# Designing a minibinder for dihydrofolate reductase

How can a small helical protein grip a surface where lysines and arginines lie among prolines, alanines and leucines? Charged groups need water or a polar partner, while the hydrocarbon beside them gains from being buried. This site on dihydrofolate reductase from Verrucomicrobiota poses that problem.

Target sequence: MPLPASAIKPWKAIVAMADKNRAIGLNGGLPWRIPADLAFFKRTTLGHTVVMGRRTMEEIKKPLPRRDNVVITSQRGLPATGFQIIHSLDELDGLAPKGDLFIIGGAQLYAETLPMCATLFLTHVKGDYAGDTFLPPFEQLFDPVETLQEDDEIKIIRYRNKALLPES

Starting binder, 80 residues long: MNYRLNGVDIDEEIDELIRILRSHGYASSNYFMYYLDQGAERFIDKLAKANGVSEFSEEELQEIDDFLYAEAFRRLEAEQ

Computed backbone of the complex, before any changes:
């Protein structure tokens, strides 16, 4: 069931997914090496606030440059130099982010937040890739609104939450 | 667009980026993002200085990033 418009937050999710099996991760990293997707991620998030779970923080190890880096985790006393630690979605809702707020993973954080996100940037990765981490269903939550990039390897689409009024 | 090439030794800059990426465990794609991001912004700063501009347009920045990321990955893969 879609959420009411009043439950939608000004949050943007950004993620790349293999179209054939919905994979977003393998062994603590990306299953693929696609420069155009990495460049898109950087340009889109640069200057903004990025929000991640504990496992994703551990995988990147250092805060992404020129972005405010926020980790949401139930763990207390987590040493995380350069990261802001929060402990709940209520705290996330109460943030005053630098620029826009981007949800950057992992799979559990997407599962918890996608229904409330206003925007999804999804890179559709073409080809066959193994994965052990997968994107939860989003198709009943979002409508595609714009193709941003496409080449032989990827198609990047901006989606908007169906609960929101149409853009005009 | 000639901004990205004028007055910058592209091969030297990309080779330095590759050296940094290798020294910090290129195989870990998530750790890789930090150094790739930092290296790309350093490259843009040098290119802007060499071309006498304070900033590039959003379209130019995207083109520069696309070029740099594609060329760096191409060279890394060619060494395997």
């Amino acid at each position: 069931m879609p959420l009411p418009a009043s439950a939608i937050k000004p949050w943007k999710a950004i993620v790349a997914m293999a179209d054939k099996n919905r994979a977003i991760g393998l062994n603590g990293g990306l299953p693929w090496r696609i420069p155009a997707d990495l460049a898109f991620f950087k340009r889109t998030t640069l200057g903004h606030t990025v929000v991640m779970g504990r496992r994703t923080m551990e995988e990147i190890k250092k805060p992404l440059p020129r972005r405010d880096n926020v980790v949401i985790t139930s763990q207390r006393g987590l040493p995380a130099t350069g990261f802001q630690i929060i402990h709940s979605l209520d705290e996330l809702d109460g943030l005053a982010p630098k620029g826009d707020l981007f949800i950057i993973g992992g799979a559990q954080l997407y599962a918890e937040t996608l229904p409330m996100c206003a925007t999804l940037f999804l890179t559709h990765v073409k080809g066959d890739y193994a994965g052990d981490t997968f994107l939860p269903p989003f198709e009943q939550l979002f409508d595609p609104v714009e193709t941003l990039q496409e080449d032989d390897e990827i198609k990047i689409i901006r989606y908007r939450n169906k609960a929101l009024l149409p853009e005009s | 667009m000639n901004y990205r090439l004028n007055g910058v030794d592209i091969d030297e800059e990309i080779d330095e980026l590759i050296r940094i990426l290798r020294s910090h465990g290129y195989a870990s794609s998530n750790y890789f993002m930090y150094y790739l991001d930092q290296g790309a912004e350093r490259f843009i700063d040098k290119l802007a200085k060499a071309n006498g501009v304070s900033e590039f347009s959003e379209e130019e920045l995207q083109e520069i990033d696309d070029f740099l990321y594609a060329e760096a990955f191409r060279r890394l893969e060619a060494e395997q």

Every structure and binding verdict here comes from computation, not from experiment.

The binder meets the target through helices 2 and 3 and the loop before helix 2. Each candidate is built on the best design so far, called the baseline, and compared with it. Mutations always belong to the binder, and target residues are identified as such.

## Y69I and F73L

Can aliphatic side chains replace two rings on helix 3?

Prediction: The modelled interface deteriorates sharply, so the starting design stays. Y69 rests against target P35, L38 and A39, and F73 against target R33, P35 and L38. The candidate cannot be placed reliably, perhaps because smaller, branched side chains cover this patch poorly.

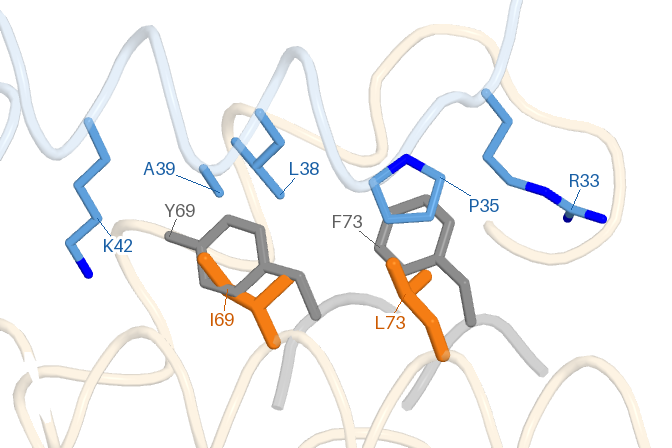
Y69I and F73L near target R33, P35, L38 and A39, with old side chains gray, new ones orange and target residues blue. Only one of the repeated predictions is pictured each time, with dashes for its possible hydrogen bonds; some don't hold up in repeat predictions, and the text doesn't count them.

## S29E, D37E and D66V

What follows from adding one acid, lengthening another and trading a third for valine?

Prediction: Predicted affinity increases, and this candidate becomes the baseline. D66 only grazes target A39, whereas V66 settles against target P35 and A36, plausibly a better nonpolar match. E37 preserves the salt bridge to target R67, and E29 finds no lasting partner. Nearby, binder Q62 gains a hydrogen bond to target Q149. No single mutation can claim the credit.

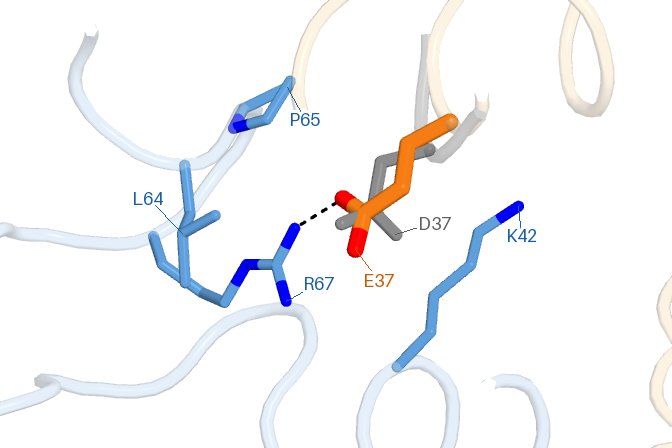
D37E beside target K42, L64, P65 and R67.

## E29I, E37R and Y69H

How does a charge reversal fare alongside a nonpolar loop residue and a smaller ring?

Prediction: This is a far poorer predicted binder, and it is dropped. No dependable binding mode emerges. Arginine would face target R67, the salt-bridge partner of E37, so repulsion is plausible. Histidine may also cover less of the patch beneath Y69.

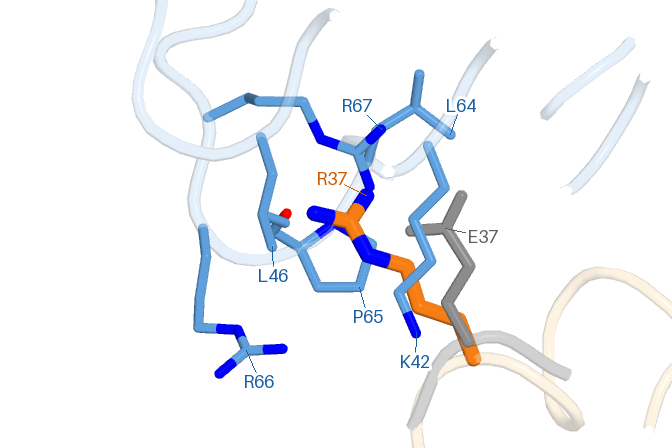
E37R overlaid on the baseline pose, near target K42, P65 and R67.

## D65E and Y69P

Does helix 3 accommodate a longer acid and a proline?

Prediction: The modelled interaction gets much weaker, and the baseline stands. D65 forms salt bridges with target K42 and R43, but the candidate's placement is too uncertain to show whether E65 does. Proline removes the Y69 ring and lacks the backbone NH that a helix uses, making it the likelier culprit.

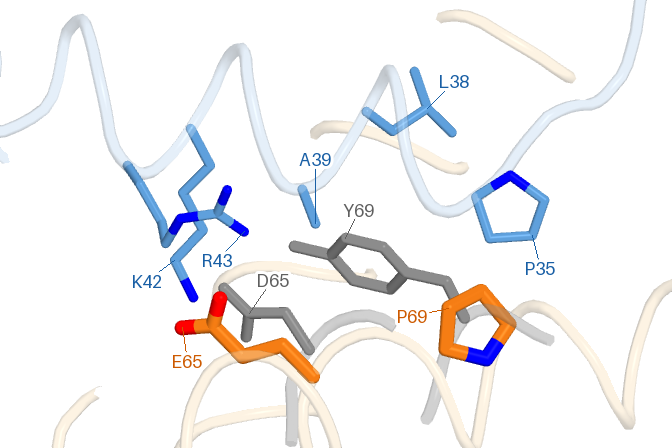
D65E and Y69P with target P35, L38, A39, K42 and R43.

## M33L and E37W

What does a more hydrophobic helix 2 bring?

Prediction: Predicted affinity decreases, so neither mutation is kept. L33 touches target L38 just as methionine does. W37 lies against target F41, K42, L64 and R67, but cannot form the glutamate's salt bridge to that arginine. The added bulk apparently fails to repay the lost charge pair.

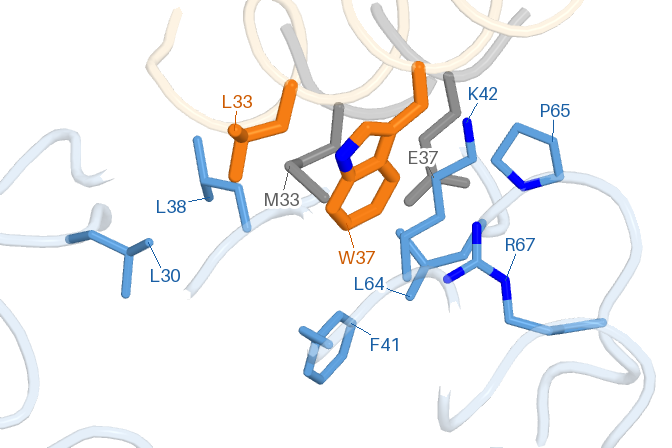
E37W and M33L among target L38, F41, K42, L64 and R67.

## E37R, Q62E and V66S

What if arginine at 37 comes with a more polar helix 3?

Prediction: The combination is predicted to be strongly deleterious and is discarded. With no trustworthy pose, only the old contacts offer clues: E37 pairs with target R67, Q62 hydrogen-bonds to target Q149, and V66 covers target P35 and A36. Any of these could be disrupted.

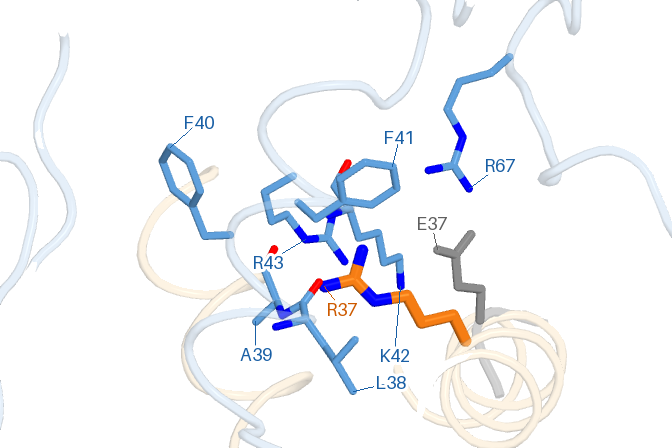
E37R superimposed on the baseline pose, near target F41, K42 and R67.

## Q62E and F73Y

Do an amide-to-acid swap and an extra hydroxyl matter?

Prediction: The modelled interaction gets weaker, leaving the baseline in place. E62 loses the hydrogen bond to target Q149 and only skims its surroundings, while Y73 retains the phenylalanine's partners. Binder E37 also slips off target P65. Position 62 seems the likelier cause, though it is not tested alone.

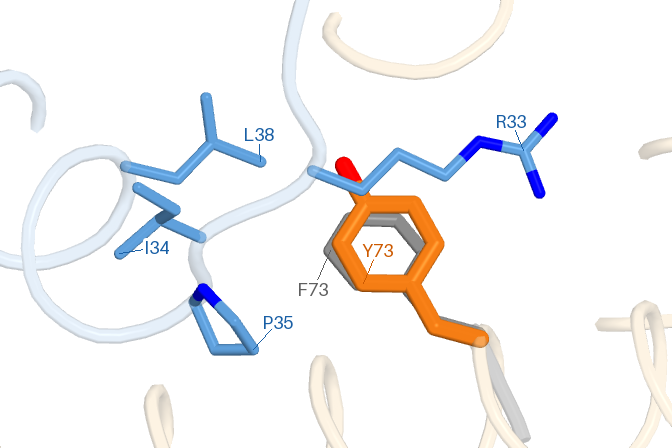
F73Y beside target R33, P35 and L38.

## Y26F and Q62F

How does phenylalanine fare in the loop and on helix 3?

Prediction: The modelled interface improves, and both mutations carry forward. F26 leans on target R33, where Y26 has no steady contact in this baseline. F62 exchanges the glutamine's hydrogen bond for packing across target A36, A39, F40, R43 and Q149. Burying these surfaces probably outweighs the lost bond.

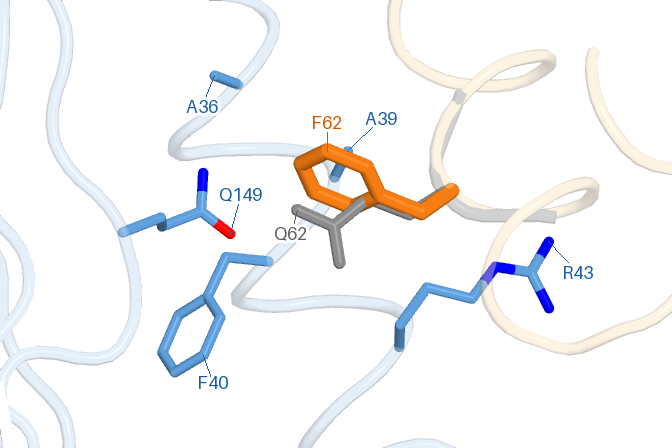
Q62F with target A36, A39, F40, R43 and Q149.

## E29D and E41F

What happens when one glutamate shortens and another becomes aromatic?

Prediction: The candidate is a better predicted binder and takes over as baseline. D29 forms a salt bridge with target K61 that E29 lacks. Binder F41 gives up the glutamate's bridges to target K42, R43 and R66, and lies across target K42, L46, P65 and R66. Exposed salt bridges compete with water, so a ring on these hydrocarbon surfaces may be worth more, although D29 could also explain the gain.

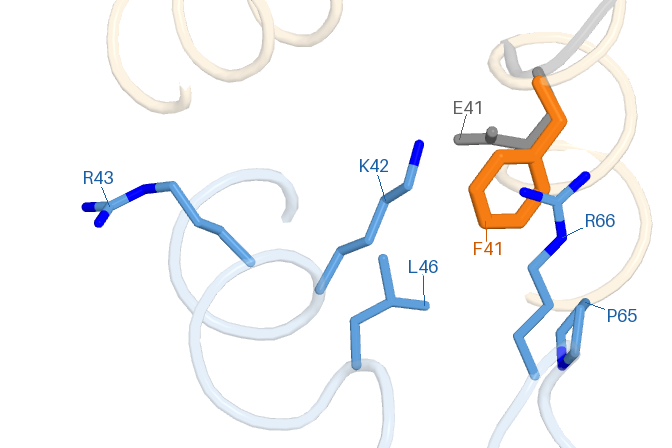
E41F near target K42, R43, L46, P65 and R66.

## S23A, F32S and M33I

What comes of trimming two side chains and branching a third?

Prediction: The set is predicted to be roughly neutral and is not adopted. Position 23 stays clear of the target, and S32 loses only a glancing touch on target L38. I33 keeps target L64 but loses target F41, while binder S28 gains a backbone hydrogen bond to target R33. These small shifts may cancel.

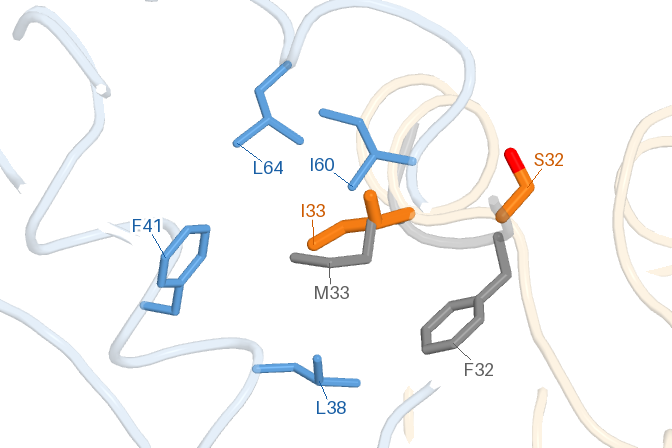
M33I and F32S near target L38, F41 and L64.

## H24A and Y34S

Can small side chains stand in for histidine and tyrosine?

Prediction: Predicted affinity decreases, and the baseline holds. Position 24 makes no stable contact either way. Y34 packs against target K62 and P65; S34 hydrogen-bonds to the backbone of target I60 and K62 but loses the proline contact. The new bonds seem not to compensate for the ring.

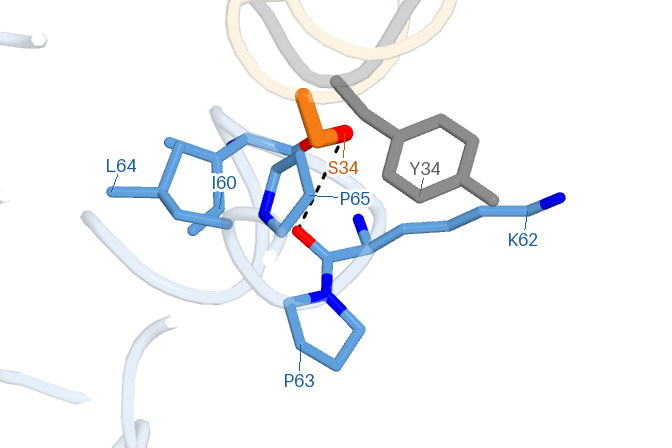
Y34S beside target I60, K62, L64 and P65.

## S28P and D29E

Does a stiffer loop with a longer acid change anything?

Prediction: The modelled interaction is about as strong as before, so the baseline remains. P28 gains a backbone hydrogen bond to target R33, while E29 forfeits the aspartate's salt bridge to target K61. One polar contact may offset the other.

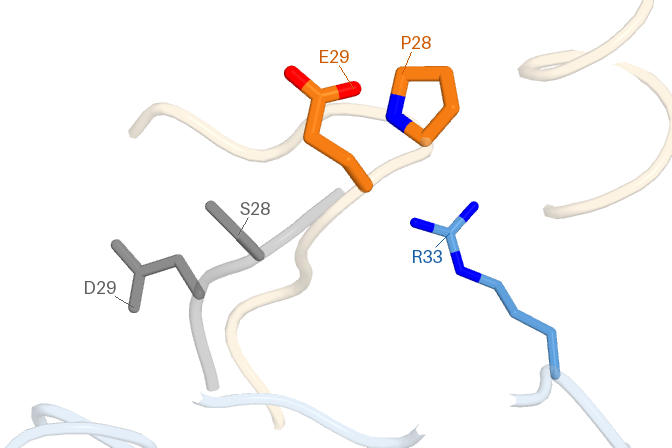
D29E and S28P near target R33, with the baseline binder laid onto the candidate's pose.

## L17A, Y34S and Y69F

What if serine at 34 comes with a smaller helix 1 residue and no hydroxyl at 69?

Prediction: The modelled interface deteriorates greatly, and the candidate is set aside. S34 now merely brushes target K62, L64 and P65, and binder F26 leaves target R33. F69 keeps the tyrosine's partners, and position 17 has none. The contacts do not fully explain so large a drop; L17A might loosen the binder's own fold.

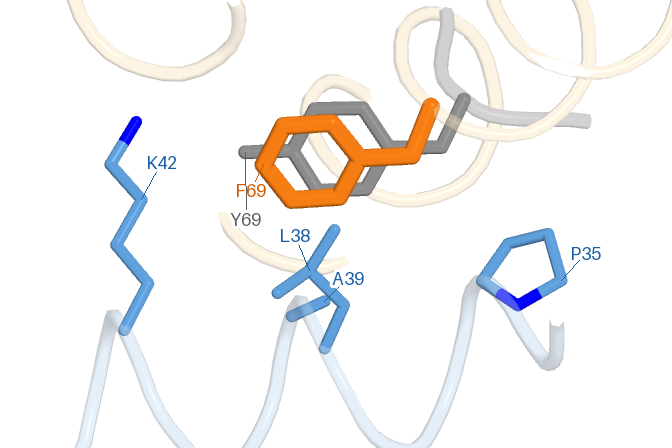
Y69F with target P35, L38, A39 and K42.

## E37Q and D65S

Can neutral polar groups do the work of two acids?

Prediction: Predicted affinity decreases steeply, so both acids stay. In the baseline, E37 pairs with target R67 and D65 with target K42. The candidate finds no convincing orientation, which suggests that at least one of these charges helps position the binder.

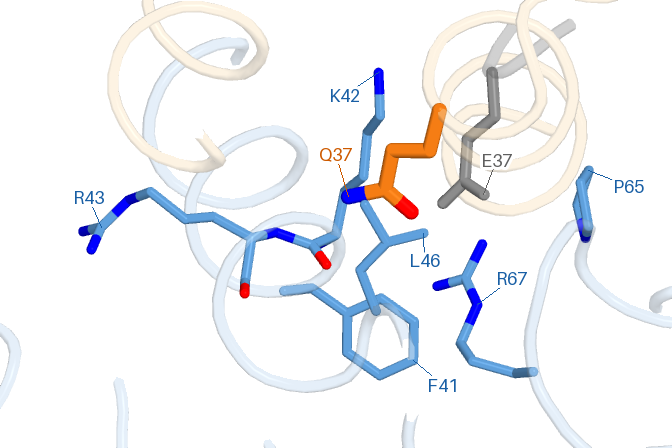
E37Q mapped onto the baseline pose, near target K42, P65 and R67.

## M33A, F41A and F62R

How do two alanines and an arginine compare with three hydrophobic side chains?

Prediction: They make a much poorer predicted binder and are not retained. A33 loses the methionine's hold on target F41 and L64, and A41 scarcely reaches target R66. R62 replaces broad ring packing with faint contacts, including one with the like-charged target R43. Lost burial on both helices is the probable cause.

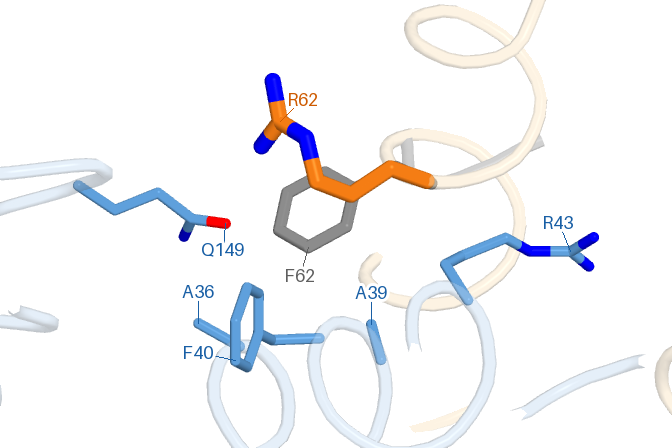
F62R among target A36, A39, F40, R43 and Q149.

## F26Q, E58M and Y69W

What does a larger ring at 69 do alongside glutamine and methionine?

Prediction: The modelled interaction gets far weaker, and the baseline is unchanged. Q26 nearly loses touch with target R33, yet M58 packs against target R43, and W69 adds target K42 to the tyrosine's partners. These contacts leave the size of the loss unexplained.

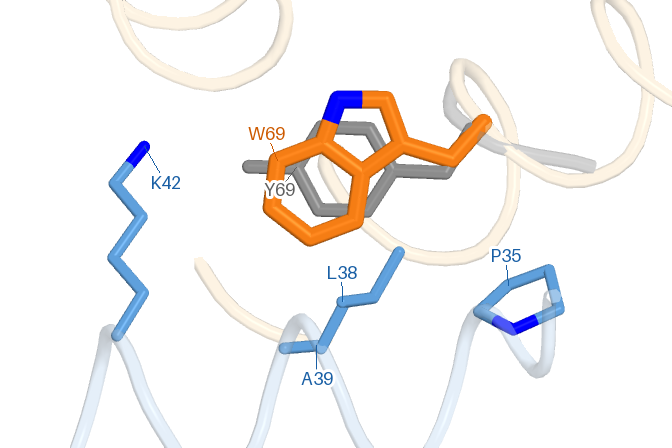
Y69W beside target P35, L38, A39 and K42.

## D29T and F73Q

Can uncharged polar residues replace an acid and a ring?

Prediction: The pair is predicted to be highly deleterious and is rejected. T29 touches target R33 instead of bridging to target K61. Q73 hydrogen-bonds to the backbone of target R33 but abandons target P35 and L38. Binder F62 and V66 also lose some packing, suggesting that helix 3 sits less snugly.

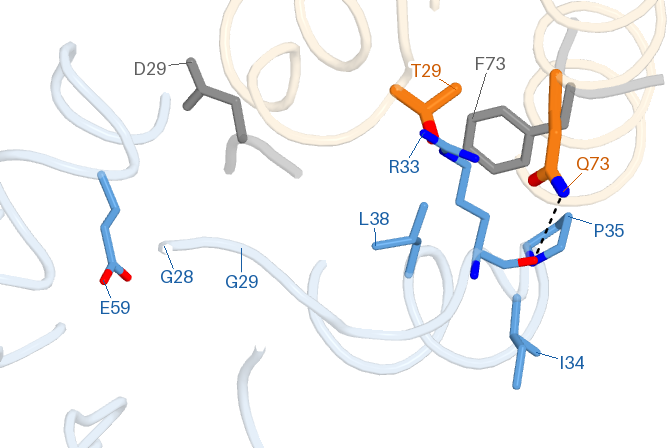
F73Q and D29T near target G29, R33, P35 and L38.

## What this target wants from a binder

The best design is the baseline established by E29D and E41F. Relative to the start it carries Y26F, S29D, D37E, E41F, Q62F and D66V, and it is a far better predicted binder with a confidently modelled interface.

Final sequence: MNYRLNGVDIDEEIDELIRILRSHGFASDNYFMYYLEQGAFRFIDKLAKANGVSEFSEEELFEIDVFLYAEAFRRLEAEQ

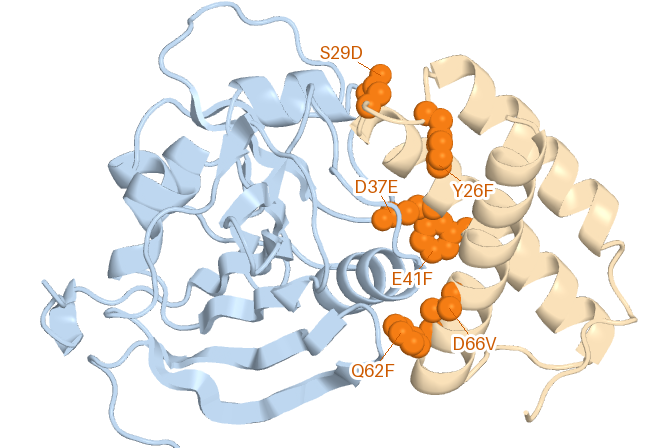
The whole final complex, with the target pale blue, the binder pale orange and side chains that differ from the start as orange spheres.

The predictions favor a nonpolar, largely aromatic face on helix 3. Binder F62, V66, Y69 and F73 together cover target P35, A36, L38, A39 and F40. On helix 2, they favor rings at 34 and 41 around target P65, with a hydrophobic residue at 33 against target L64. In the loop, binder F26 meets target R33 and D29 pairs with target K61, although that salt bridge appears exchangeable.

They also favor acids at 37 and 65, facing target R67 and K42 respectively. Not every basic residue needs an acid, however, since its hydrocarbon stem can support a ring.

The predictions disfavor neutralizing those acids, putting arginine at 37, and replacing interface rings with small or polar residues, even when a new hydrogen bond appears. Every candidate that alters Y69 is a much poorer predicted binder, so tyrosine is the safest choice there. Because the mutations always come in groups, these preferences remain inferences about individual positions.